Q: What chemical problem does this site pose?

A: The target, a PTS EIIB type-3 domain-containing protein from Enterococcus, offers a largely helical surface where leucines and a valine lie among asparagines and charged residues. A binder has to cover the greasy parts while accommodating the polar groups beside them. All structures and outcomes here come from computation, not from experiment.

Q: The target sequence is: MKKTILLVCTTGLTTNILVAKMQKLIFANDLPLELIAVPATELEREFAQYHADALLLSPQVRYLRPVVEKLVQDQQIPYEVINMAAYGMMDEVRILNSACTLLE

The starting binder, a nanobody, is: QVQLQESGGGLVQPGGSLRLSCAASGRFSSNSWASWFRQAPGKEREFVAVAFSSGGGTFYADSVQGRFTVSRDDAKNTVYLQMNSLKPEDTAVYYCAIWDPGRGPGSKSYWGQGTQVTVSS

The two are predicted to dock like this:
């Protein structure tokens, strides 16, 4: 059964490349994970539609922490802000490893 | 190239335990991921567990969470899978695999030949 990770982000080239790299890594290792990129402006709508097992926030959307905390409180869904250095380097291995740690 | 050899499979009764080992012919990187997959008759190969980079975390398929433990001993070039509370549905050929990050597109994966685990009364 797959776990669902919502990656909350802005739209842009760096974000698209990072998401593609993470999805490639998931596929190459047959991990039972689904990564869905969610624009910050659609967070509440998309969260209501999907059963998320964890949320990752890109550094640009860290201002959404209060909104995320409110959304996840009843279900105790874990979340974290992606490390700035890892995001800037598009370090998909480090970011995915952190996301998997949230899911345990 | 790294060659992988699984061992420790066998026949065990439901509720029993087995420990699988995967010996590598050479050193694998501390940044590599070591994983276990399994394939039951008539089914596609499925993910079981992964030990991330040395000192990193682990991750498990829902069907084995809490019953199986993956570990790695980089000094011995060996990966382990401790399987407890075995069920008939765990019957499969178990494969270990090493994924080596840091090479461009198409990062290499090395696969073992598999070891049979049969859980039956």
């Amino acid at each position: 059964m797959k776990k669902t990770i919502l990656l909350v982000c802005t739209t842009g080239l760096t974000t698209n490349i990072l998401v593609a790299k993470m999805q490639k890594l998931i596929f190459a290792n047959d991990l039972p994970l689904e990564l869905i990129a969610v624009p910050a402006t659609e967070l509440e709508r998309e969260f209501a539609q999907y059963h998320a097992d964890a949320l990752l926030l890109s550094p640009q959307v860290r201002y959404l922490r209060p909104v995320v905390e409110k959304l996840v409180q009843d279900q105790q869904i874990p979340y974290e802000v992606i490390n700035m250095a890892a995001y800037g380097m598009m370090d998909e291995v480090r970011i995915l490893n952190s996301a998997c740690t949230l899911l345990e | 190239q790294v060659q992988l050899q699984e061992s420790g499979g066998g026949l065990v009764q439901p509720g029993g335990s087995l420990r699988l080992s995967c010996a590598a012919s050479g050193r694998f990187s501390s940044n590599s991921w070591a994983s276990w997959f399994r394939q039951a008759p008539g089914k596609e190969r499925e993910f079981v567990a992964v030990a991330f980079s040395s000192g990193g975390g682990t991750f498990y398929a829902d069907s084995v969470q809490g019953r199986f433990t993956v570990s790695r001993d980089d000094a011995k070039n060996t990966v382990y899978l401790q399987m407890n509370s075995l069920k008939p549905e765990d019957t499969a050929v178990y494969y270990c695999a090493i994924w080596d990050p840091g090479r461009g597109p198409g990062s290499k994966s090395y696969w073992g030949q598999g070891t049979q685990v049969t859980v039956s009364s």

With each chain numbered sequentially, rather than by an antibody scheme, how do they meet?

A: The binder's Trp33 and Trp99 lie against target Leu25, Asn29 and Val93. Its Phe52 meets target Asn97 and Cys100, and its Phe59 covers target Pro32, Leu33, Cys100 and Leu103. Each candidate is built on and compared with the best design so far, the template.

Q: What comes of changing the binder's proline 105 to glycine, in CDR3?

A: Predicted binding is improved, and this becomes the template. Neither residue keeps a steady contact with the target, so contacts do not explain the gain. Glycine may let the loop relax into a shape that proline restricts.

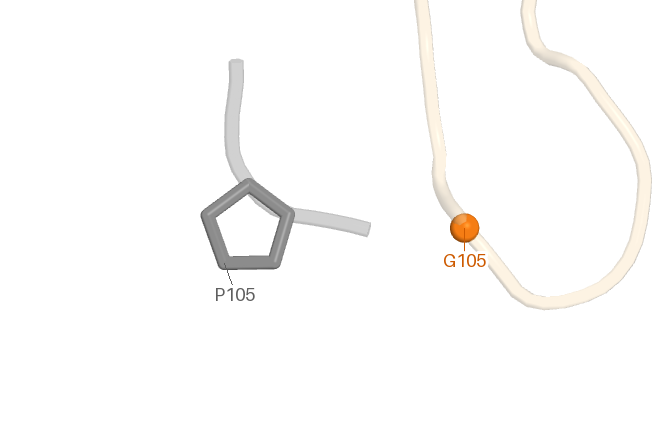
Proline 105 to glycine, with the old binder overlaid on the new pose, the old side chain gray and the new residue orange; target residues, blue in close-ups, are too distant to appear. The close-ups each come from a single predicted structure, whose polar contacts are dashed; the text goes by what most predictions agree on, which may be fewer bonds.

Q: What about asparagine 31 to aspartate in CDR1, together with glycine 56 to tyrosine in CDR2?

A: The pair comes out ahead in the prediction, and both are kept. Binder Asp31 grazes target Val93, where the asparagine had no steady contact. Tyr56 rests against target Asn97, which the glycine only brushed. Binder Trp33 and Ser53 gain hydrogen bonds to that same asparagine, while Phe52 leaves it. The added ring plausibly covers more surface, but neither change can be credited alone.

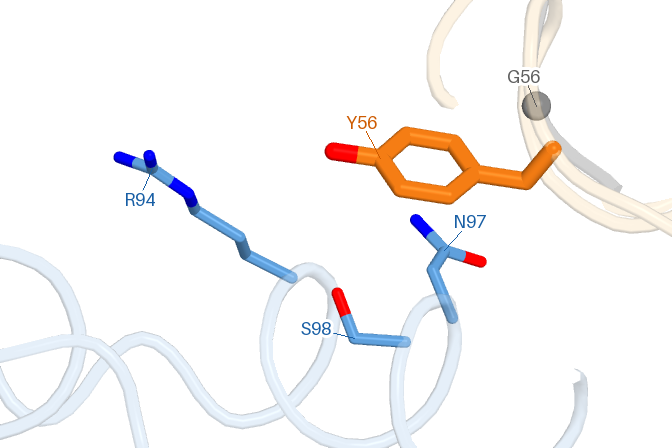
Glycine 56 to tyrosine, with target Arg94, Asn97 and Ser98.

Q: And serine 109 to tyrosine, in CDR3?

A: Predicted binding is essentially unchanged, so the template stays. The serine has no lasting target contact, whereas the tyrosine lies against target Asn29 and hydrogen-bonds to it. A new bond need not bring a net gain, perhaps because both partners must give up water to form it.

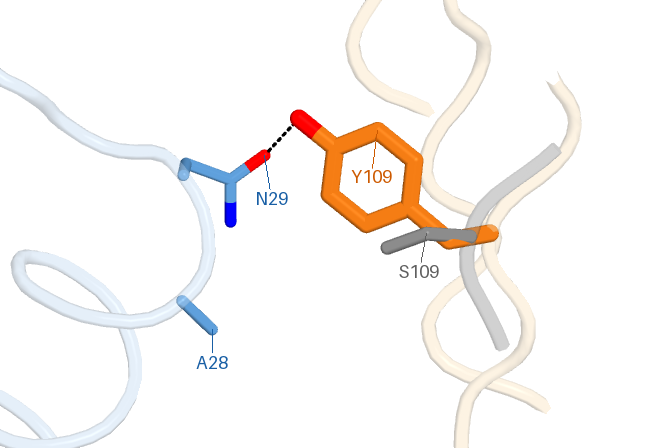
Serine 109 to tyrosine, with target Ala28 and Asn29.

Q: How does serine 53 to proline, in CDR2, fare?

A: Predicted affinity holds about level, and the serine remains. Its backbone and side-chain hydrogen bonds to target Asn97 disappear, and proline, which has neither an amide hydrogen nor a hydroxyl, only skims that residue. Binder Phe52 returns to the asparagine, while Gly57 and Thr58 bond to target Thr101 and Glu104, respectively, which may offset the loss.

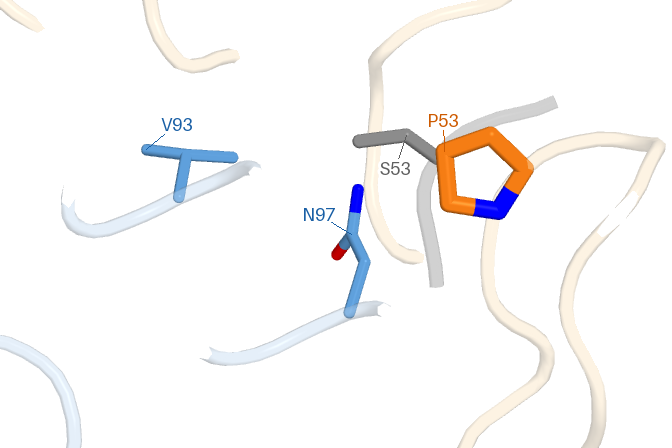
Serine 53 to proline, with target Val93 and Asn97.

Q: What happens with glycine 57 to phenylalanine, also in CDR2?

A: It is a large predicted loss and is dropped. The glycine lightly touches target Thr101 and Glu104. With phenylalanine, no reliable binding arrangement emerges, so there are no new contacts to interpret. The loop may pass too close to the target to admit a ring.

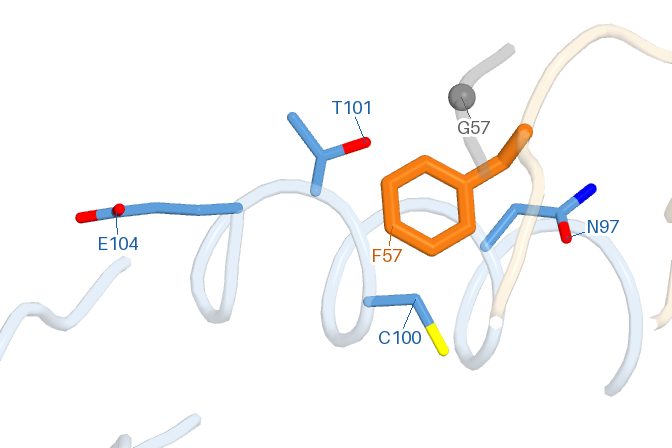
Glycine 57 to phenylalanine, with target Asn97, Cys100, Thr101 and Glu104.

Q: And glycine 57 to asparagine?

A: This candidate is predicted to bind worse, so the template stands. Asn57 goes beyond glycine's faint contact, pressing against target Glu104 and hydrogen-bonding to it. However, binder Trp33 and Ser53 lose their bonds to target Asn97. Making room for the side chain seems to disturb its neighbors.

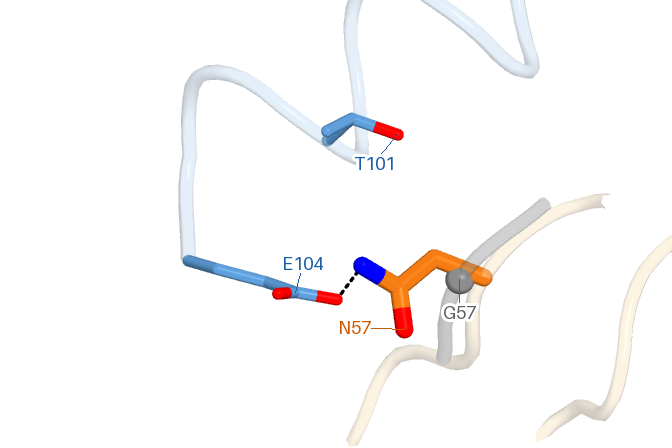
Glycine 57 to asparagine, with target Thr101 and Glu104.

Q: What about glycine 57 to tryptophan?

A: It comes out far behind in the prediction, and glycine stays. As with phenylalanine, the complex has no dependable placement. That fits a shortage of space near target Thr101 and Glu104, or a backbone turn that needs glycine's freedom.

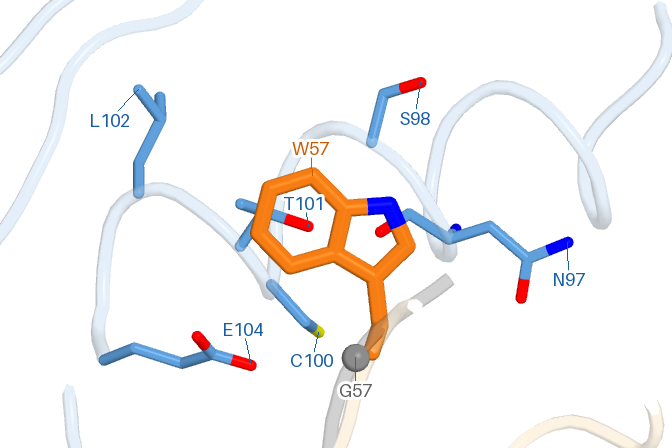
Tryptophan in place of glycine 57, overlaid on the earlier design's pose, with target Asn97, Cys100, Thr101 and Glu104.

Q: What does tryptophan 33 to phenylalanine do, in CDR1?

A: Predicted affinity rises, making this the new template. The tryptophan touches target Leu25, Asn29, Leu31 and Leu96 and hydrogen-bonds to Asn97. Phenylalanine keeps Leu25 and Asn29 and picks up Val93. Binder Phe52 now settles against target Leu96 and Asn97, and Tyr56 reaches target Val93, although binder Ser53 and Thr58 lose hydrogen bonds. The smaller ring may let the neighboring aromatics fit more snugly, outweighing those bonds.

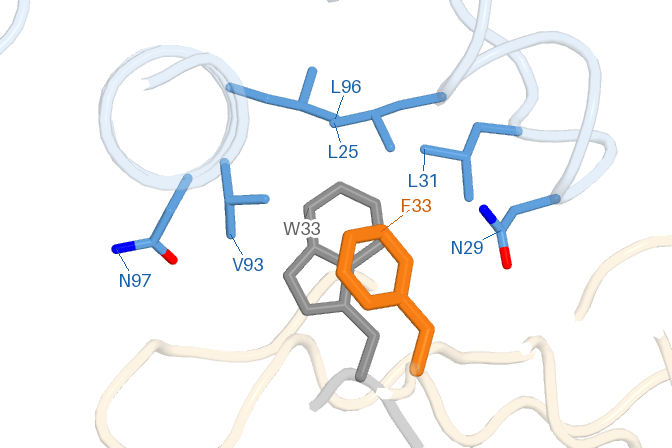
Tryptophan 33 to phenylalanine, with target Leu25, Asn29, Leu31, Val93, Leu96 and Asn97.

Q: How does serine 109 to tyrosine fare on this template?

A: Predicted binding is sharply reduced, and the change is discarded. The serine grazes target Ala28; the tyrosine grazes Ala28 and Asn29 without its earlier hydrogen bond. Binder Phe52 leaves target Leu96 and Asn97, and Tyr56 leaves target Val93. A change that is neutral alongside Trp33 thus appears to undo the packing that comes with Phe33.

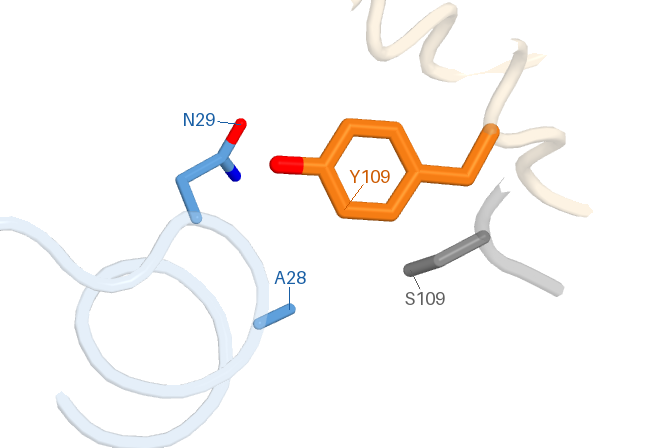
Serine 109 to tyrosine, with target Ala28 and Asn29.

Q: What about glycine 57 to alanine, combined with tryptophan 99 to tyrosine in CDR3?

A: Together they give a large predicted loss, and neither is kept. Ala57 retains the backbone hydrogen bond to target Asn97 that glycine makes in this template, and adds contact with Thr101. Tyr99 holds target Leu25 and Asn29 but loses the tryptophan's contact with Ala28. Binder Tyr56 also comes away from target Val93 and Arg94. This candidate cannot show which change is responsible.

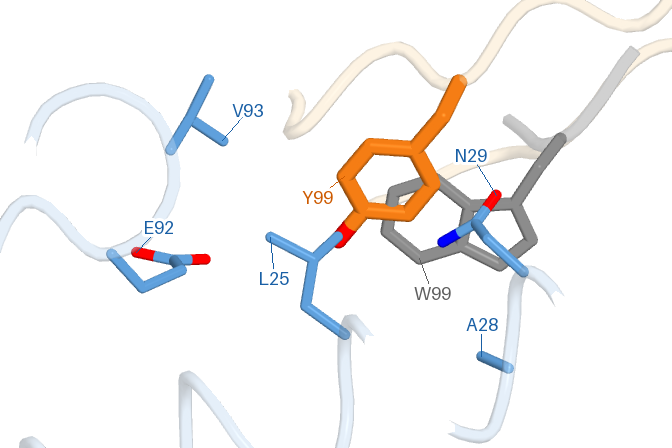
Tryptophan 99 to tyrosine, with target Leu25, Ala28, Asn29, Glu92 and Val93.

Q: And glycine 57 to alanine alone?

A: Predicted affinity falls steeply, so the template is retained. The binder shifts, with Ala57 meeting target Cys100 and Glu104 and its backbone bond moving from Asn97 to Glu104. Binder Asp31 gains a salt bridge to target Arg94, but framework Phe37 and Phe47 lose their hold on the target's Asp30 to Pro32 loop. Even a methyl group seems too much here. Since alanine suffices for a large predicted loss, the effect of Tyr99 remains unknown.

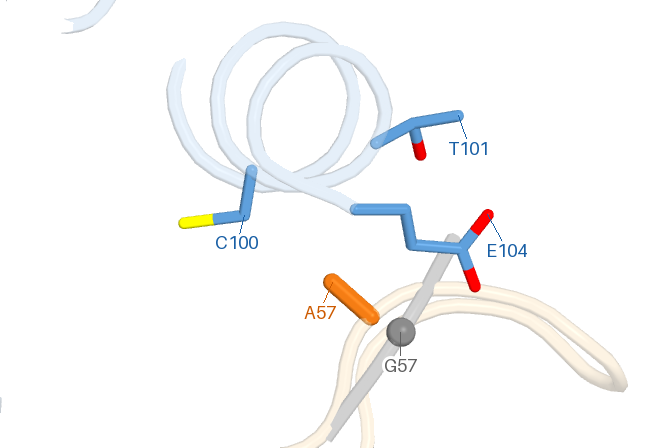
Glycine 57 to alanine, the old binder overlaid on the new pose, with target Cys100, Thr101 and Glu104.

Q: What follows from phenylalanine 59 to valine, in CDR2?

A: The candidate comes out behind in the prediction and is set aside. The ring spans target Pro32, Leu33, Cys100 and Leu103, whereas valine reaches only Pro32. Binder Phe47 and Tyr56 lose contacts too. Valine is hydrophobic, but probably too short to cover this patch.

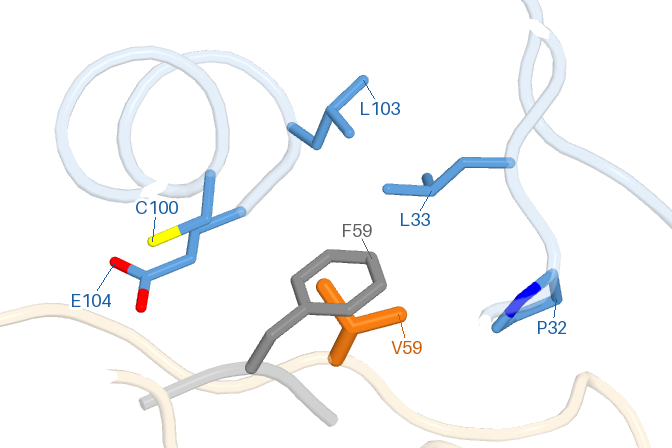
Phenylalanine 59 to valine, with target Pro32, Leu33, Cys100, Leu103 and Glu104.

Q: How does serine 53 to proline fare with Phe33 in place?

A: It is a predicted gain and joins the template. Here the serine has already lost its bonds to target Asn97 and merely brushes Val93, while proline's nonpolar ring sits against that valine. Unlike before, proline has no such bonds to sacrifice, which may explain the difference. It may also stiffen the loop.

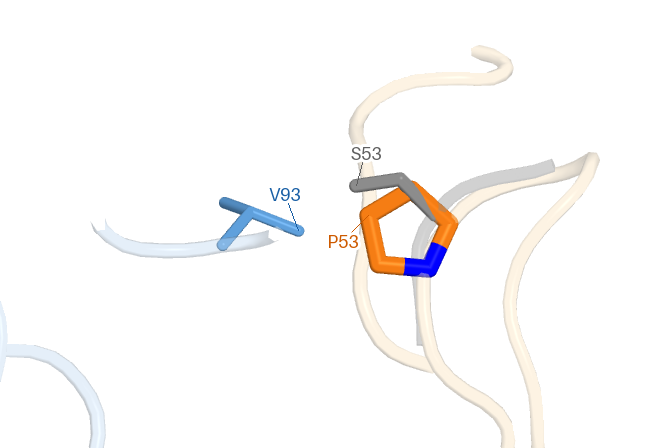
Serine 53 to proline, with target Val93.

Q: What about phenylalanine 52 to tyrosine, next door?

A: This is predicted to bind far worse, and phenylalanine stays. Its ring lies against target Leu96, Asn97 and Cys100, while the tyrosine version finds no trustworthy pose. The only addition is a hydroxyl, which suggests a tight, mostly nonpolar spot with no room or partner for it.

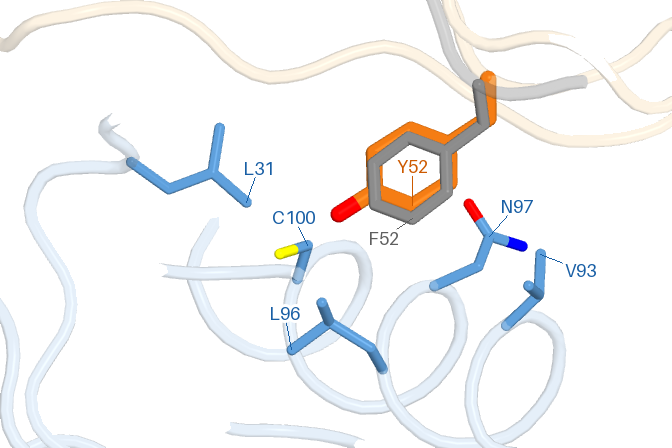
Phenylalanine 52 to tyrosine, with target Leu31, Val93, Leu96, Asn97 and Cys100.

Q: And phenylalanine 59 to threonine?

A: Predicted binding is greatly reduced, leaving the template as it is. Threonine keeps target Cys100 but gives up Pro32, Leu33 and Leu103, and binder Trp99 loses target Asn29. Like valine, it seems too small for the patch. Its polarity may add to the cost, though the two are tested on different templates.

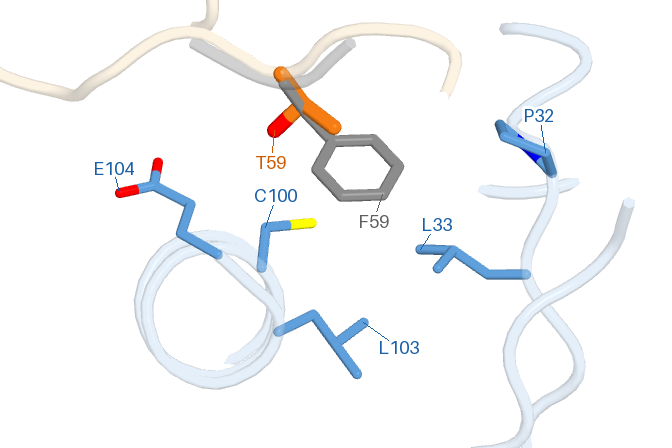
Phenylalanine 59 to threonine, with target Pro32, Leu33, Cys100, Leu103 and Glu104.

Q: What does phenylalanine 33 to tyrosine do?

A: Predicted affinity falls, and the change is not adopted. Tyrosine still touches target Leu25 and Asn29 but loses Val93, and its hydroxyl gains no hydrogen bond to the target. Taken with the tryptophan result, this suggests that a compact, wholly nonpolar ring fits best.

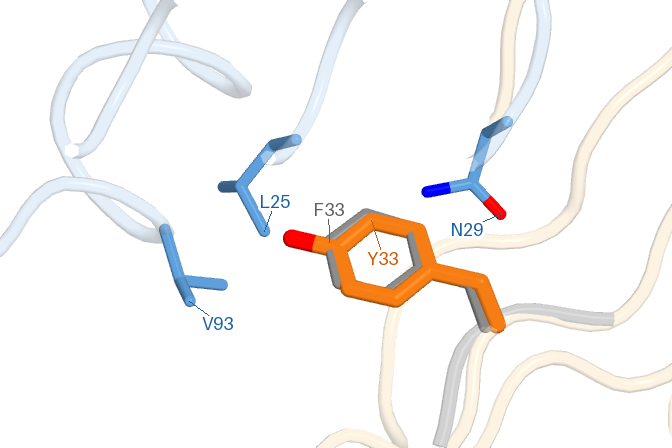
Phenylalanine 33 to tyrosine, with target Leu25, Asn29 and Val93.

Q: Which design is best overall?

A: The one carrying Asp31, Phe33, Pro53, Tyr56 and Gly105. It is predicted to bind far better than the start, with a confidently modelled interface.

Its sequence is: QVQLQESGGGLVQPGGSLRLSCAASGRFSSDSFASWFRQAPGKEREFVAVAFPSGYGTFYADSVQGRFTVSRDDAKNTVYLQMNSLKPEDTAVYYCAIWDPGRGGGSKSYWGQGTQVTVSS

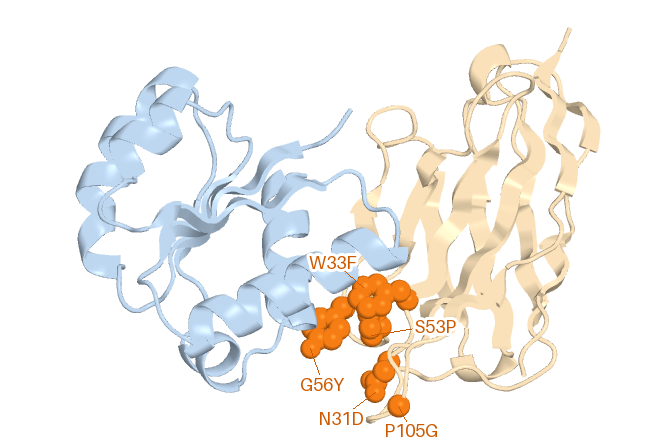
The whole final complex, with the target pale blue, the binder pale orange and the side chains that differ from the start as orange spheres.

Q: What does this target want from a binder?

A: The predictions favor closely fitted aromatic rings. Binder Phe33 covers target Leu25, Asn29 and Val93; Phe52 covers target Leu96, Asn97 and Cys100; and Phe59 spans target Pro32, Leu33, Cys100 and Leu103. Binder Pro53 and Tyr56 close around target Val93, though Tyr56 is never tested apart from Asp31. Glycine is preferred at binder position 57, where the backbone bonds to target Asn97, and over proline at 105.

Binder Trp99 lies on target Leu25, Ala28 and Asn29, framework Phe37, Phe47 and CDR2's Val50 hold the target's Asp30 to Pro32 loop, and binder Asp62 forms a salt bridge with target Lys3, but no candidate isolates their contributions.

On the binder, the predictions argue against hydroxyls on the rings at 33 and 52, short side chains at 59, every side chain tried at 57, and tyrosine at 109 alongside Phe33. They tend to favor keeping the rings packed together over adding a hydrogen bond.